Researcher: Here is the target, a DUF7793 domain-containing protein from Oceanospirillales: MLVPTGSERTVTIEPRLWMGEDGIMRVDYGLHAHITLEAVREVAQRAYQLCPRPHLALVMGQRVAKVDTDALRFLQGEEYQRISVAVAVMTRTPLEKFLMRMYSTLHPPTYPVRGFTDEEEALRWLRGHGSLQEE
And here is the starting binder, a nanobody, numbered straight along its chain: QVQLVESGGGLVQAGGSLRLSCAASGSGTYINYMGWYRQAPGKQRELVAAIYGPRRKRYADSVKGRFTLSRDNAKNTVYLQMNSLKPEDTAVYYCNVERDDDYWGQGTQVTVSS

In silico complex, binder last:
Amino acid sequence: MLVPTGSERTVTIEPRLWMGEDGIMRVDYGLHAHITLEAVREVAQRAYQLCPRPHLALVMGQRVAKVDTDALRFLQGEEYQRISVAVAVMTRTPLEKFLMRMYSTLHPPTYPVRGFTDEEEALRWLRGHGSLQEE
Amino acid sequence: QVQLVESGGGLVQAGGSLRLSCAASGSGTYINYMGWYRQAPGKQRELVAAIYGPRRKRYADSVKGRFTLSRDNAKNTVYLQMNSLKPEDTAVYYCNVERDDDYWGQGTQVTVSS
Repeated sequence: MLVPTGSERTVTIEPRLWMGEDGIMRVDYGLHAHITLEAVREVAQRAYQLCPRPHLALVMGQRVAKVDTDALRFLQGEEYQRISVAVAVMTRTPLEKFLMRMYSTLHPPTYPVRGFTDEEEALRWLRGHGSLQEE
Repeated sequence: QVQLVESGGGLVQAGGSLRLSCAASGSGTYINYMGWYRQAPGKQRELVAAIYGPRRKRYADSVKGRFTLSRDNAKNTVYLQMNSLKPEDTAVYYCNVERDDDYWGQGTQVTVSS
């Protein structure tokens, strides 16, 4: 029986990032992620390296374990804003939905961000924002 | 819990104008985070205009220059001023809170005749 005998261990699972053929950046934090400041900084840097221009992003993860407060503040800051046209977040667990609601309610985001349970709906929403132009 | 009330739809001749309203009850700053969608018969719902944050107003190419978003903080209401209407603008118009997909209006019909 492979039972967790400690924390999710010191093994850091790096987020996976790729630009899809549809022009939407994918960010996958994997299973049971603890989303730290260091992780979101790395995601922002790697996303910029893959696409230096503002882009659409689909953020994924399965059963997120925790998101640190300083990570949330970073996601609301200028560095992440500069690379973001709109961000859809897959939110399937009660914790994920709670975190998304807190993120959206406590501070106005500087870019469109919305939670989804259905991936096709998320992608449609993202493409809608991708087709809009500034005044 | 937020409830959205859409109004202002109707029948108008091409070249005319209508002003849609999306009034919200409840607390919060969601009038800074609103999208207007429309759906014509047999077509997918499309996002045509959005407010996100204090200064960001964005429009689909098909309506840019003709449609204008504004808001009234005191009334907790977002407006869509639609000018130079075309028959192609005929659709049911919906508003939605861009920060939370649980908030939808009932929709209002806009019909533009030739």

Modeller: Every structure and every binding outcome we discuss is computed; none of it is measured.

Researcher: Tyr103 sits in the binder's CDR3. What does Tyr103 to Phe do, since it removes only a hydroxyl?

Modeller: The modelled interaction stays about the same, so the starting design remains the reference. Neither Tyr103 nor Phe103 keeps a lasting contact with the target, which fits the small effect. Elsewhere, binder Tyr59 picks up a hydrogen bond to target Glu135, while binder Tyr33 loses its packing against target Pro108.

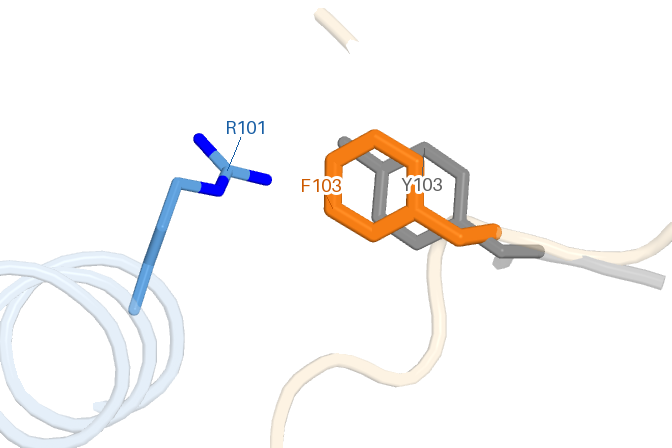
Close-up of Tyr103 to Phe, with the old side chain in gray, the new one in orange and the target's Arg101 in blue. Here and below, any dashes link polar atoms that lie close in one sampled model; the text counts only contacts that most of the models share.

Researcher: In CDR2, consider Pro54 to Phe, a rigid residue traded for a large aromatic one.

Modeller: The modelled interaction gets stronger, and Phe54 is carried forward in the new reference. The contacts don't explain this directly, because neither side chain at 54 touches the target steadily here. The gains appear in CDR1: binder Asn32 now hydrogen-bonds to the backbone of target Pro108 and lies against Pro109 and Thr110. Tyr33 gives up Pro108.

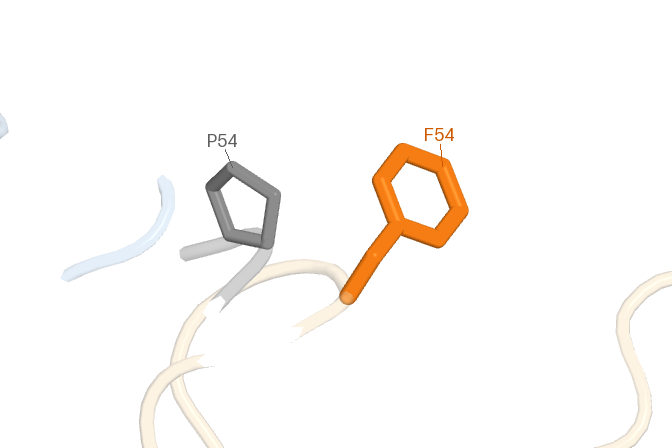
Close-up of Pro54 to Phe, with the old binder laid onto the new pose and no target residue near enough to be drawn.

Researcher: Next is Ile31 to Met in CDR1, one hydrophobic side chain for another.

Modeller: It leaves the modelled interaction about where it was, and the reference stands. Position 31 has no steady contact with the target before or after, so there is little for the swap to alter.

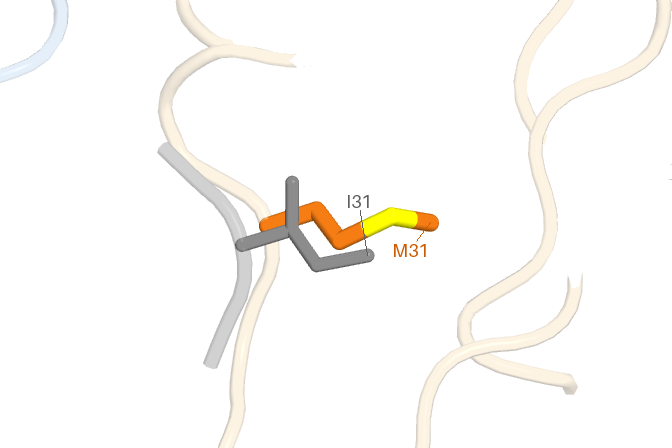
Close-up of Ile31 to Met, with no target residue near enough to be drawn.

Researcher: And Asp100 to Asn in CDR3, which keeps the size but drops the negative charge?

Modeller: Again the modelled interaction hardly moves, and the reference is unchanged. Asp100 hydrogen-bonds to the backbone of target Gly115, and Asn100 loses that contact. Its neighbour Asp101 gains a salt bridge with target Arg114, which may offset the loss.

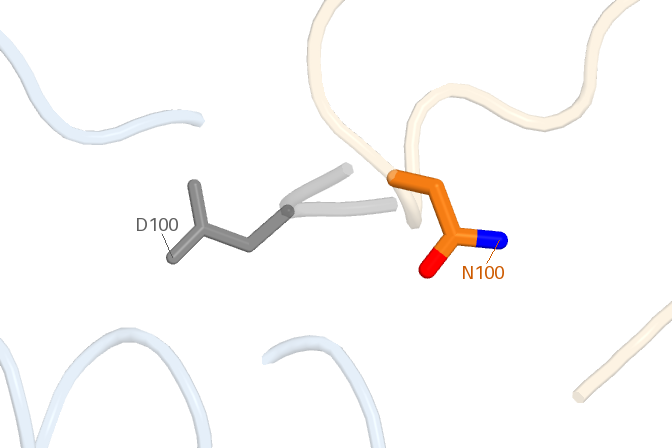
Close-up of Asp100 to Asn, with the old binder laid onto the new pose and no target residue near enough to be drawn.

Researcher: This design has two swaps, Tyr52 to Ser in CDR2 and Glu98 to Trp in CDR3. How does it fare?

Modeller: The modelled interaction gets far weaker, so neither swap is kept. Tyr52 lies against target Val85, Thr110 and Pro112; Ser52 touches Tyr111 and Pro112 and hydrogen-bonds to the backbone of Thr110. Glu98 has a salt bridge with target Arg114 and hydrogen bonds to Trp125 and His129, all lost with Trp98, which rests on Arg114 and Gly115 instead. The whole pose shifts too: Asn32 loses its contacts, and binder Asp102 ends up near target Glu121, a like charge. Losing an aromatic ring and an acid together may well hurt, but the two effects can't be separated.

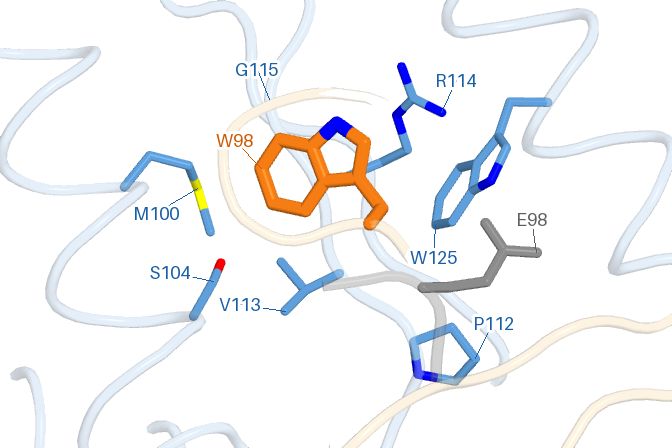
Close-up of Glu98 to Trp, with the target's Met100, Ser104, Pro112, Val113, Arg114, Gly115 and Trp125.

Researcher: Another pair: Arg56 to Asn in CDR2 with Asp102 to Gly in CDR3. Both remove a charge.

Modeller: The modelled interaction ends up about the same, and the reference holds. Arg56 has a salt bridge with target Glu134, a hydrogen bond to the backbone of Ser84 and packing against the target's Pro54; Asn56 only grazes Glu134. Asp102 loses its salt bridge with target Arg114. Binder Tyr52 gains packing and a hydrogen bond at His129, perhaps partial compensation, though Arg58 and Glu98 each lose a hydrogen bond.

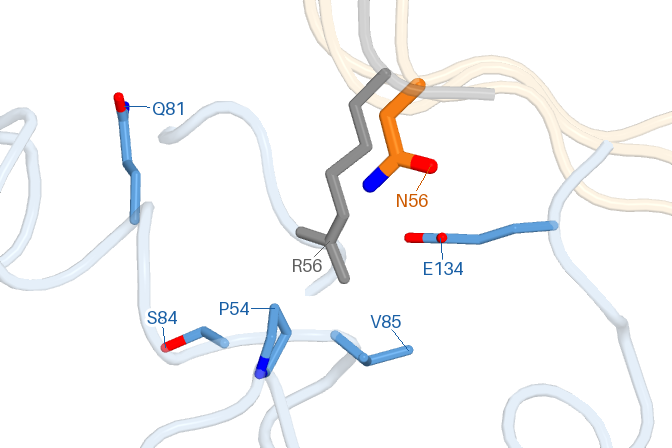
Close-up of Arg56 to Asn, with the target's Pro54, Gln81, Ser84, Val85 and Glu134.

Researcher: What about Tyr30 to Thr in CDR1 together with Lys57 to Arg in CDR2?

Modeller: There is no real change in the modelled interaction, and the reference stays. Tyr30 makes only a glancing contact with target Pro108, and Thr30 makes none that lasts. At 57, both residues lie against target Glu135 and share a backbone-to-backbone hydrogen bond with it. Arg also keeps the positive charge beside that acid, which probably helps explain why the swap is tolerated. Asn32 does lose its packing on Pro109.

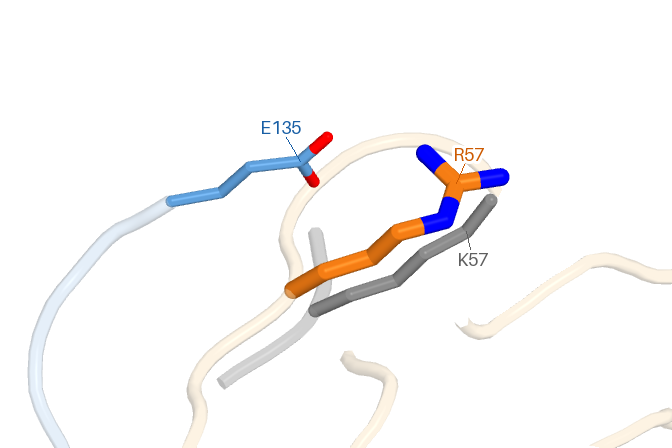
Close-up of Lys57 to Arg, with the target's Glu135.

Researcher: Now Tyr33 to Val in CDR1, paired with Glu98 to Met in CDR3.

Modeller: The modelled interaction gets weaker, and the reference doesn't change. Tyr33 rests on target Pro112 and His129; the smaller Val33 reaches Thr110, Tyr111 and Pro112. Met98 lies against Pro112 and His129 but has none of Glu98's polar contacts with Arg114, Trp125 and His129. A nonpolar side chain can't replace that salt bridge, a likely part of the cost, but the pair doesn't show which swap matters more.

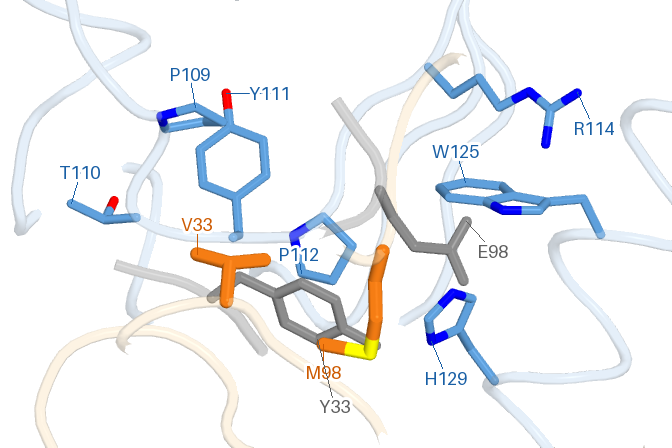
Close-up of Tyr33 to Val and Glu98 to Met, with the target's Pro109, Thr110, Tyr111, Pro112, Arg114, Trp125 and His129.

Researcher: Tyr59 is at the end of CDR2. What follows from Tyr59 to Asp?

Modeller: A far weaker modelled interaction, so Tyr59 stays in the reference. Tyr59 lies against target Glu135 and shares a backbone-to-backbone hydrogen bond with Gln133. With Asp59 the model can't settle on a reliable pose, so new contacts can't be read. A negative charge near Glu135 is a plausible problem, but only an inference.

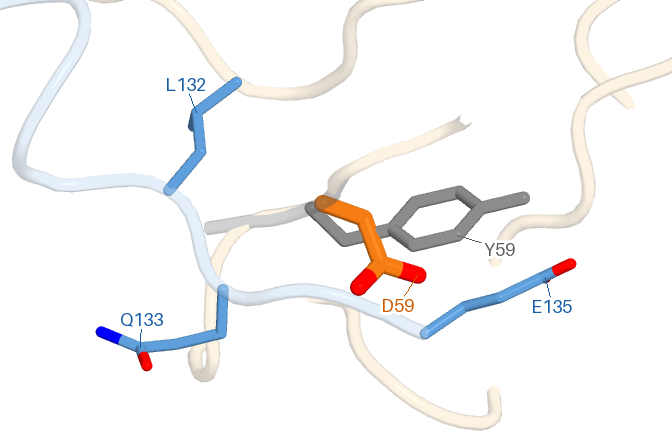
Close-up of Tyr59 to Asp, with the variant laid onto the earlier design's pose and the target's Leu132, Gln133 and Glu135.

Researcher: Consider Thr29 to Ile in CDR1 and Glu98 to Thr in CDR3, made together.

Modeller: The modelled interaction gets stronger, and both swaps enter the reference. Position 29 has no steady target contact either way. Thr98 gives up Glu98's salt bridge and hydrogen bonds but rests on target Pro112 and Trp125. Nearby, Asp101 forms a salt bridge with target Arg114, and Asp100 gains a backbone-to-backbone hydrogen bond with Gly115. A small residue at 98 may leave room for those neighbours, but Ile29's share is unknown.

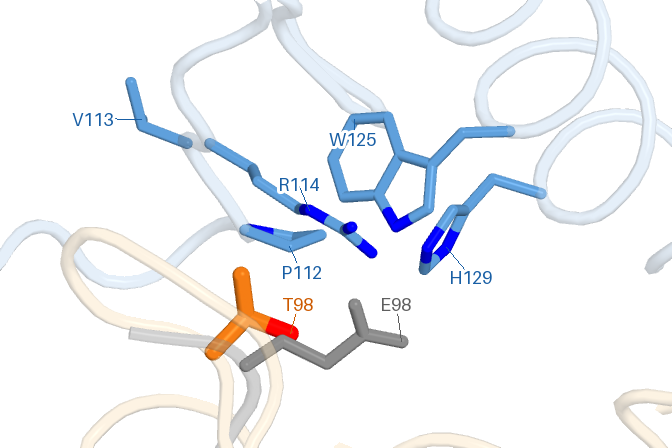
Close-up of Glu98 to Thr, with the target's Pro112, Val113, Arg114, Trp125 and His129.

Researcher: On that reference, what do Arg56 to Glu and Tyr59 to Ile do, both in CDR2?

Modeller: They make the modelled interaction far weaker, and neither is kept. Arg56 pairs with target Glu134 and hydrogen-bonds to the backbones of Gln81 and Ser84. Glu56 sets a like charge close to Glu134, and binder Arg58 also loses its salt bridge there. Ile59 keeps Tyr59's listed contacts with Gln133 and Glu135. The charge reversal is therefore a reasonable suspect, but the swaps aren't tested apart.

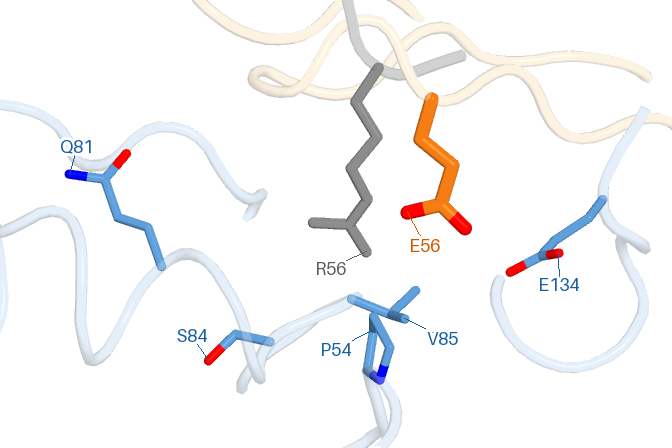
Close-up of Arg56 to Glu, with the target's Pro54, Gln81, Ser84, Val85 and Glu134.

Researcher: Does Ile31 to Met behave differently now that the reference carries Ile29, Phe54 and Thr98?

Modeller: No, the modelled interaction is again about the same, and Ile31 remains. Position 31 still has no lasting target contact. Asn32 loses its packing on target Pro109, without much visible effect.

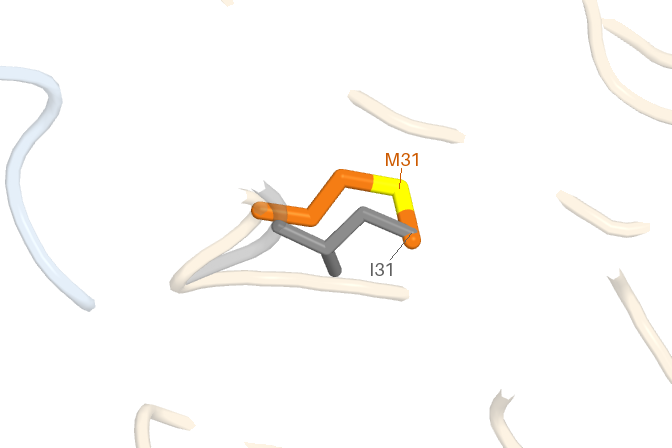
Close-up of Ile31 to Met in the updated reference, with no target residue near enough to be drawn.

Researcher: Asp102 to Glu in CDR3 keeps the charge and adds length. What happens?

Modeller: The modelled interaction gets weaker, so Asp102 stays. Both residues lie against target Arg114, form a salt bridge with it and hydrogen-bond to Trp125. The losses are next door: Asp101's salt bridge with Arg114 and Asp100's backbone hydrogen bond with Gly115. The longer acid may disturb its neighbours.

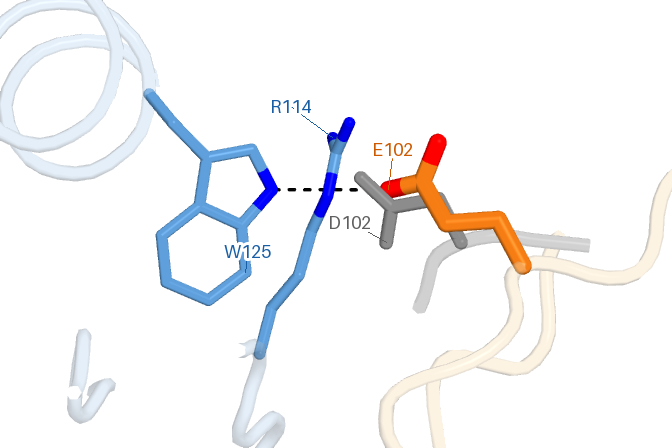
Close-up of Asp102 to Glu, with the target's Arg114 and Trp125.

Researcher: And Arg55 to Gly in CDR2, which removes a long, charged side chain?

Modeller: The modelled interaction gets stronger, and Gly55 joins the reference. Neither residue touches the target steadily, so any benefit is indirect. Binder Tyr52 now lies against target Gln81 and Val85 and hydrogen-bonds to the backbone of Val85. Losing the bulk at 55 may make room for that, though the contacts don't prove it.

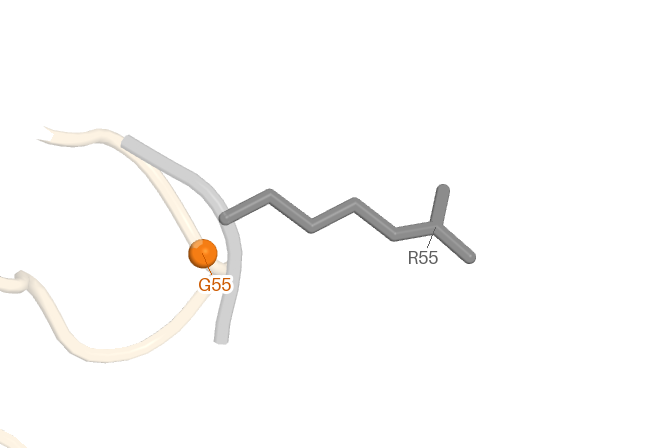
Close-up of Arg55 to Gly, with no target residue near enough to be drawn.

Researcher: Take Tyr33 to Arg in CDR1 with Asp100 to Gly in CDR3.

Modeller: The modelled interaction gets far weaker, and the reference is kept. Tyr33 rests on target Tyr111 and Pro112, while Arg33 makes only slight contact with Thr110 and Pro112. Asp100 has a salt bridge with target Arg101 and packs there and on Met100; Gly100, with no side chain, keeps only backbone hydrogen bonding, to Val113 and Gly115. Tyr52 also leaves Gln81 and Val85 for His129 and Leu132. Losing the ring and the acid could each contribute.

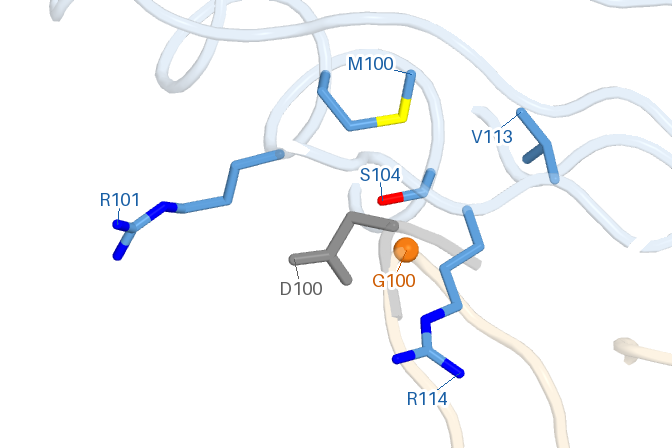
Close-up of Asp100 to Gly, with the target's Met100, Arg101, Ser104, Val113 and Arg114.

Researcher: Next, Arg58 to Ile in CDR2 and Arg99 to Lys in CDR3.

Modeller: This pair also leaves the modelled interaction far weaker, and the reference is unchanged. Arg58 has a salt bridge with target Glu134, hydrogen bonds to the backbones of His129 and Leu132, and packing across Val85 and residues 132 to 134. Ile58 keeps only Leu132, as it has no charge or polar group to offer. Lys99 touches Ser104 and Pro109 only lightly, where Arg99 packs on Pro109 and its backbone hydrogen-bonds to Ser104. Arg58 loses more contacts, but the pair can't assign the blame.

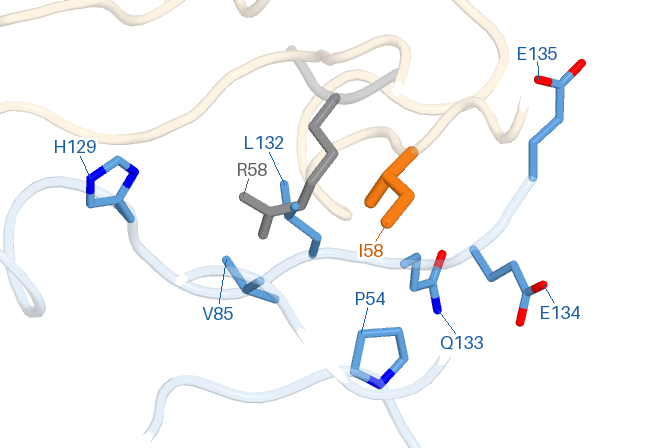
Close-up of Arg58 to Ile, with the target's Pro54, Val85, His129, Leu132, Gln133, Glu134 and Glu135.

Researcher: What does Arg99 to Tyr do on its own?

Modeller: The modelled interaction comes out about the same, so Arg99 stays. Tyr99 lies against target Ser104, Pro108 and Pro109, but the backbone hydrogen bond to Ser104 goes, as do Asp100's to Gly115 and Thr98's packing on Trp125. An aromatic ring suits a proline-rich patch, which may balance those losses.

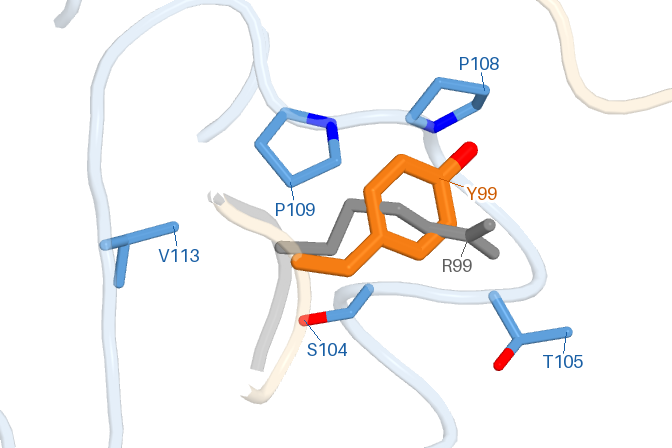
Close-up of Arg99 to Tyr, with the target's Ser104, Thr105, Pro108, Pro109 and Val113.

Researcher: Which design is the best overall, then?

Modeller: The reference carrying Ile29, Phe54, Gly55 and Thr98. Its modelled interaction is far stronger than the starting design's, and its predicted interface is confident. Its sequence is: QVQLVESGGGLVQAGGSLRLSCAASGSGIYINYMGWYRQAPGKQRELVAAIYGFGRKRYADSVKGRFTLSRDNAKNTVYLQMNSLKPEDTAVYYCNVTRDDDYWGQGTQVTVSS

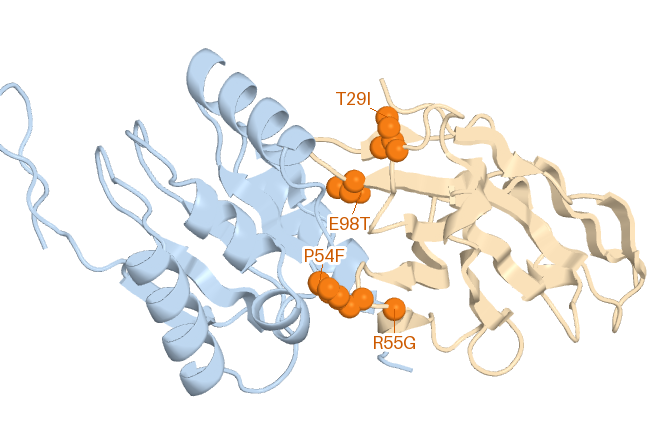
The whole final complex, with the target in pale blue, the binder in pale orange and the side chains that differ from the start as orange spheres.

Researcher: What does this target want from a binder?

Modeller: In CDR2, the predictions favor positive charge facing target Glu134. Arg58 carries the broadest contacts there, and losing it alongside Arg99 is costly. Arg56 helps, but Asn is tolerated in one pair; an acid is the thing to avoid. Lys57 can apparently become Arg. Tyr59 is worth keeping: Asp alone is far weaker, while Ile is tested only beside Glu56.

Phe54 and Gly55 each help on their own. In the final model Phe54 does reach the target, resting on Gly77, Glu78, Gln81 and Thr110. Tyr52 covers Gln81, Val85, Tyr111 and Pro112, so an aromatic looks suitable, though its only replacement, Ser, comes with Trp98.

In CDR1, Tyr33 suits the surface at Tyr111 and Pro112. Val and Arg both appear in weaker designs, but always with a second swap. Position 31 accepts Met.

In CDR3, short acids at 100 to 102 face target Arg101 and Arg114. Lengthening Asp102 to Glu weakens the prediction. The charges aren't all essential, since Asn100 alone and Gly102 in a pair change little in an earlier reference. At 98, small Thr appears in a stronger design and bulky Trp and Met in weaker ones, always in pairs. Position 99 accepts Tyr; Lys is tested only with Ile58.

Researcher: So the broad pattern is Arg toward Glu134, short acids toward the target's arginines, and aromatics along its Tyr111 and Pro112 surface?

Modeller: Yes, that is what the predictions favor. Whether any of these designs binds in reality is still unknown.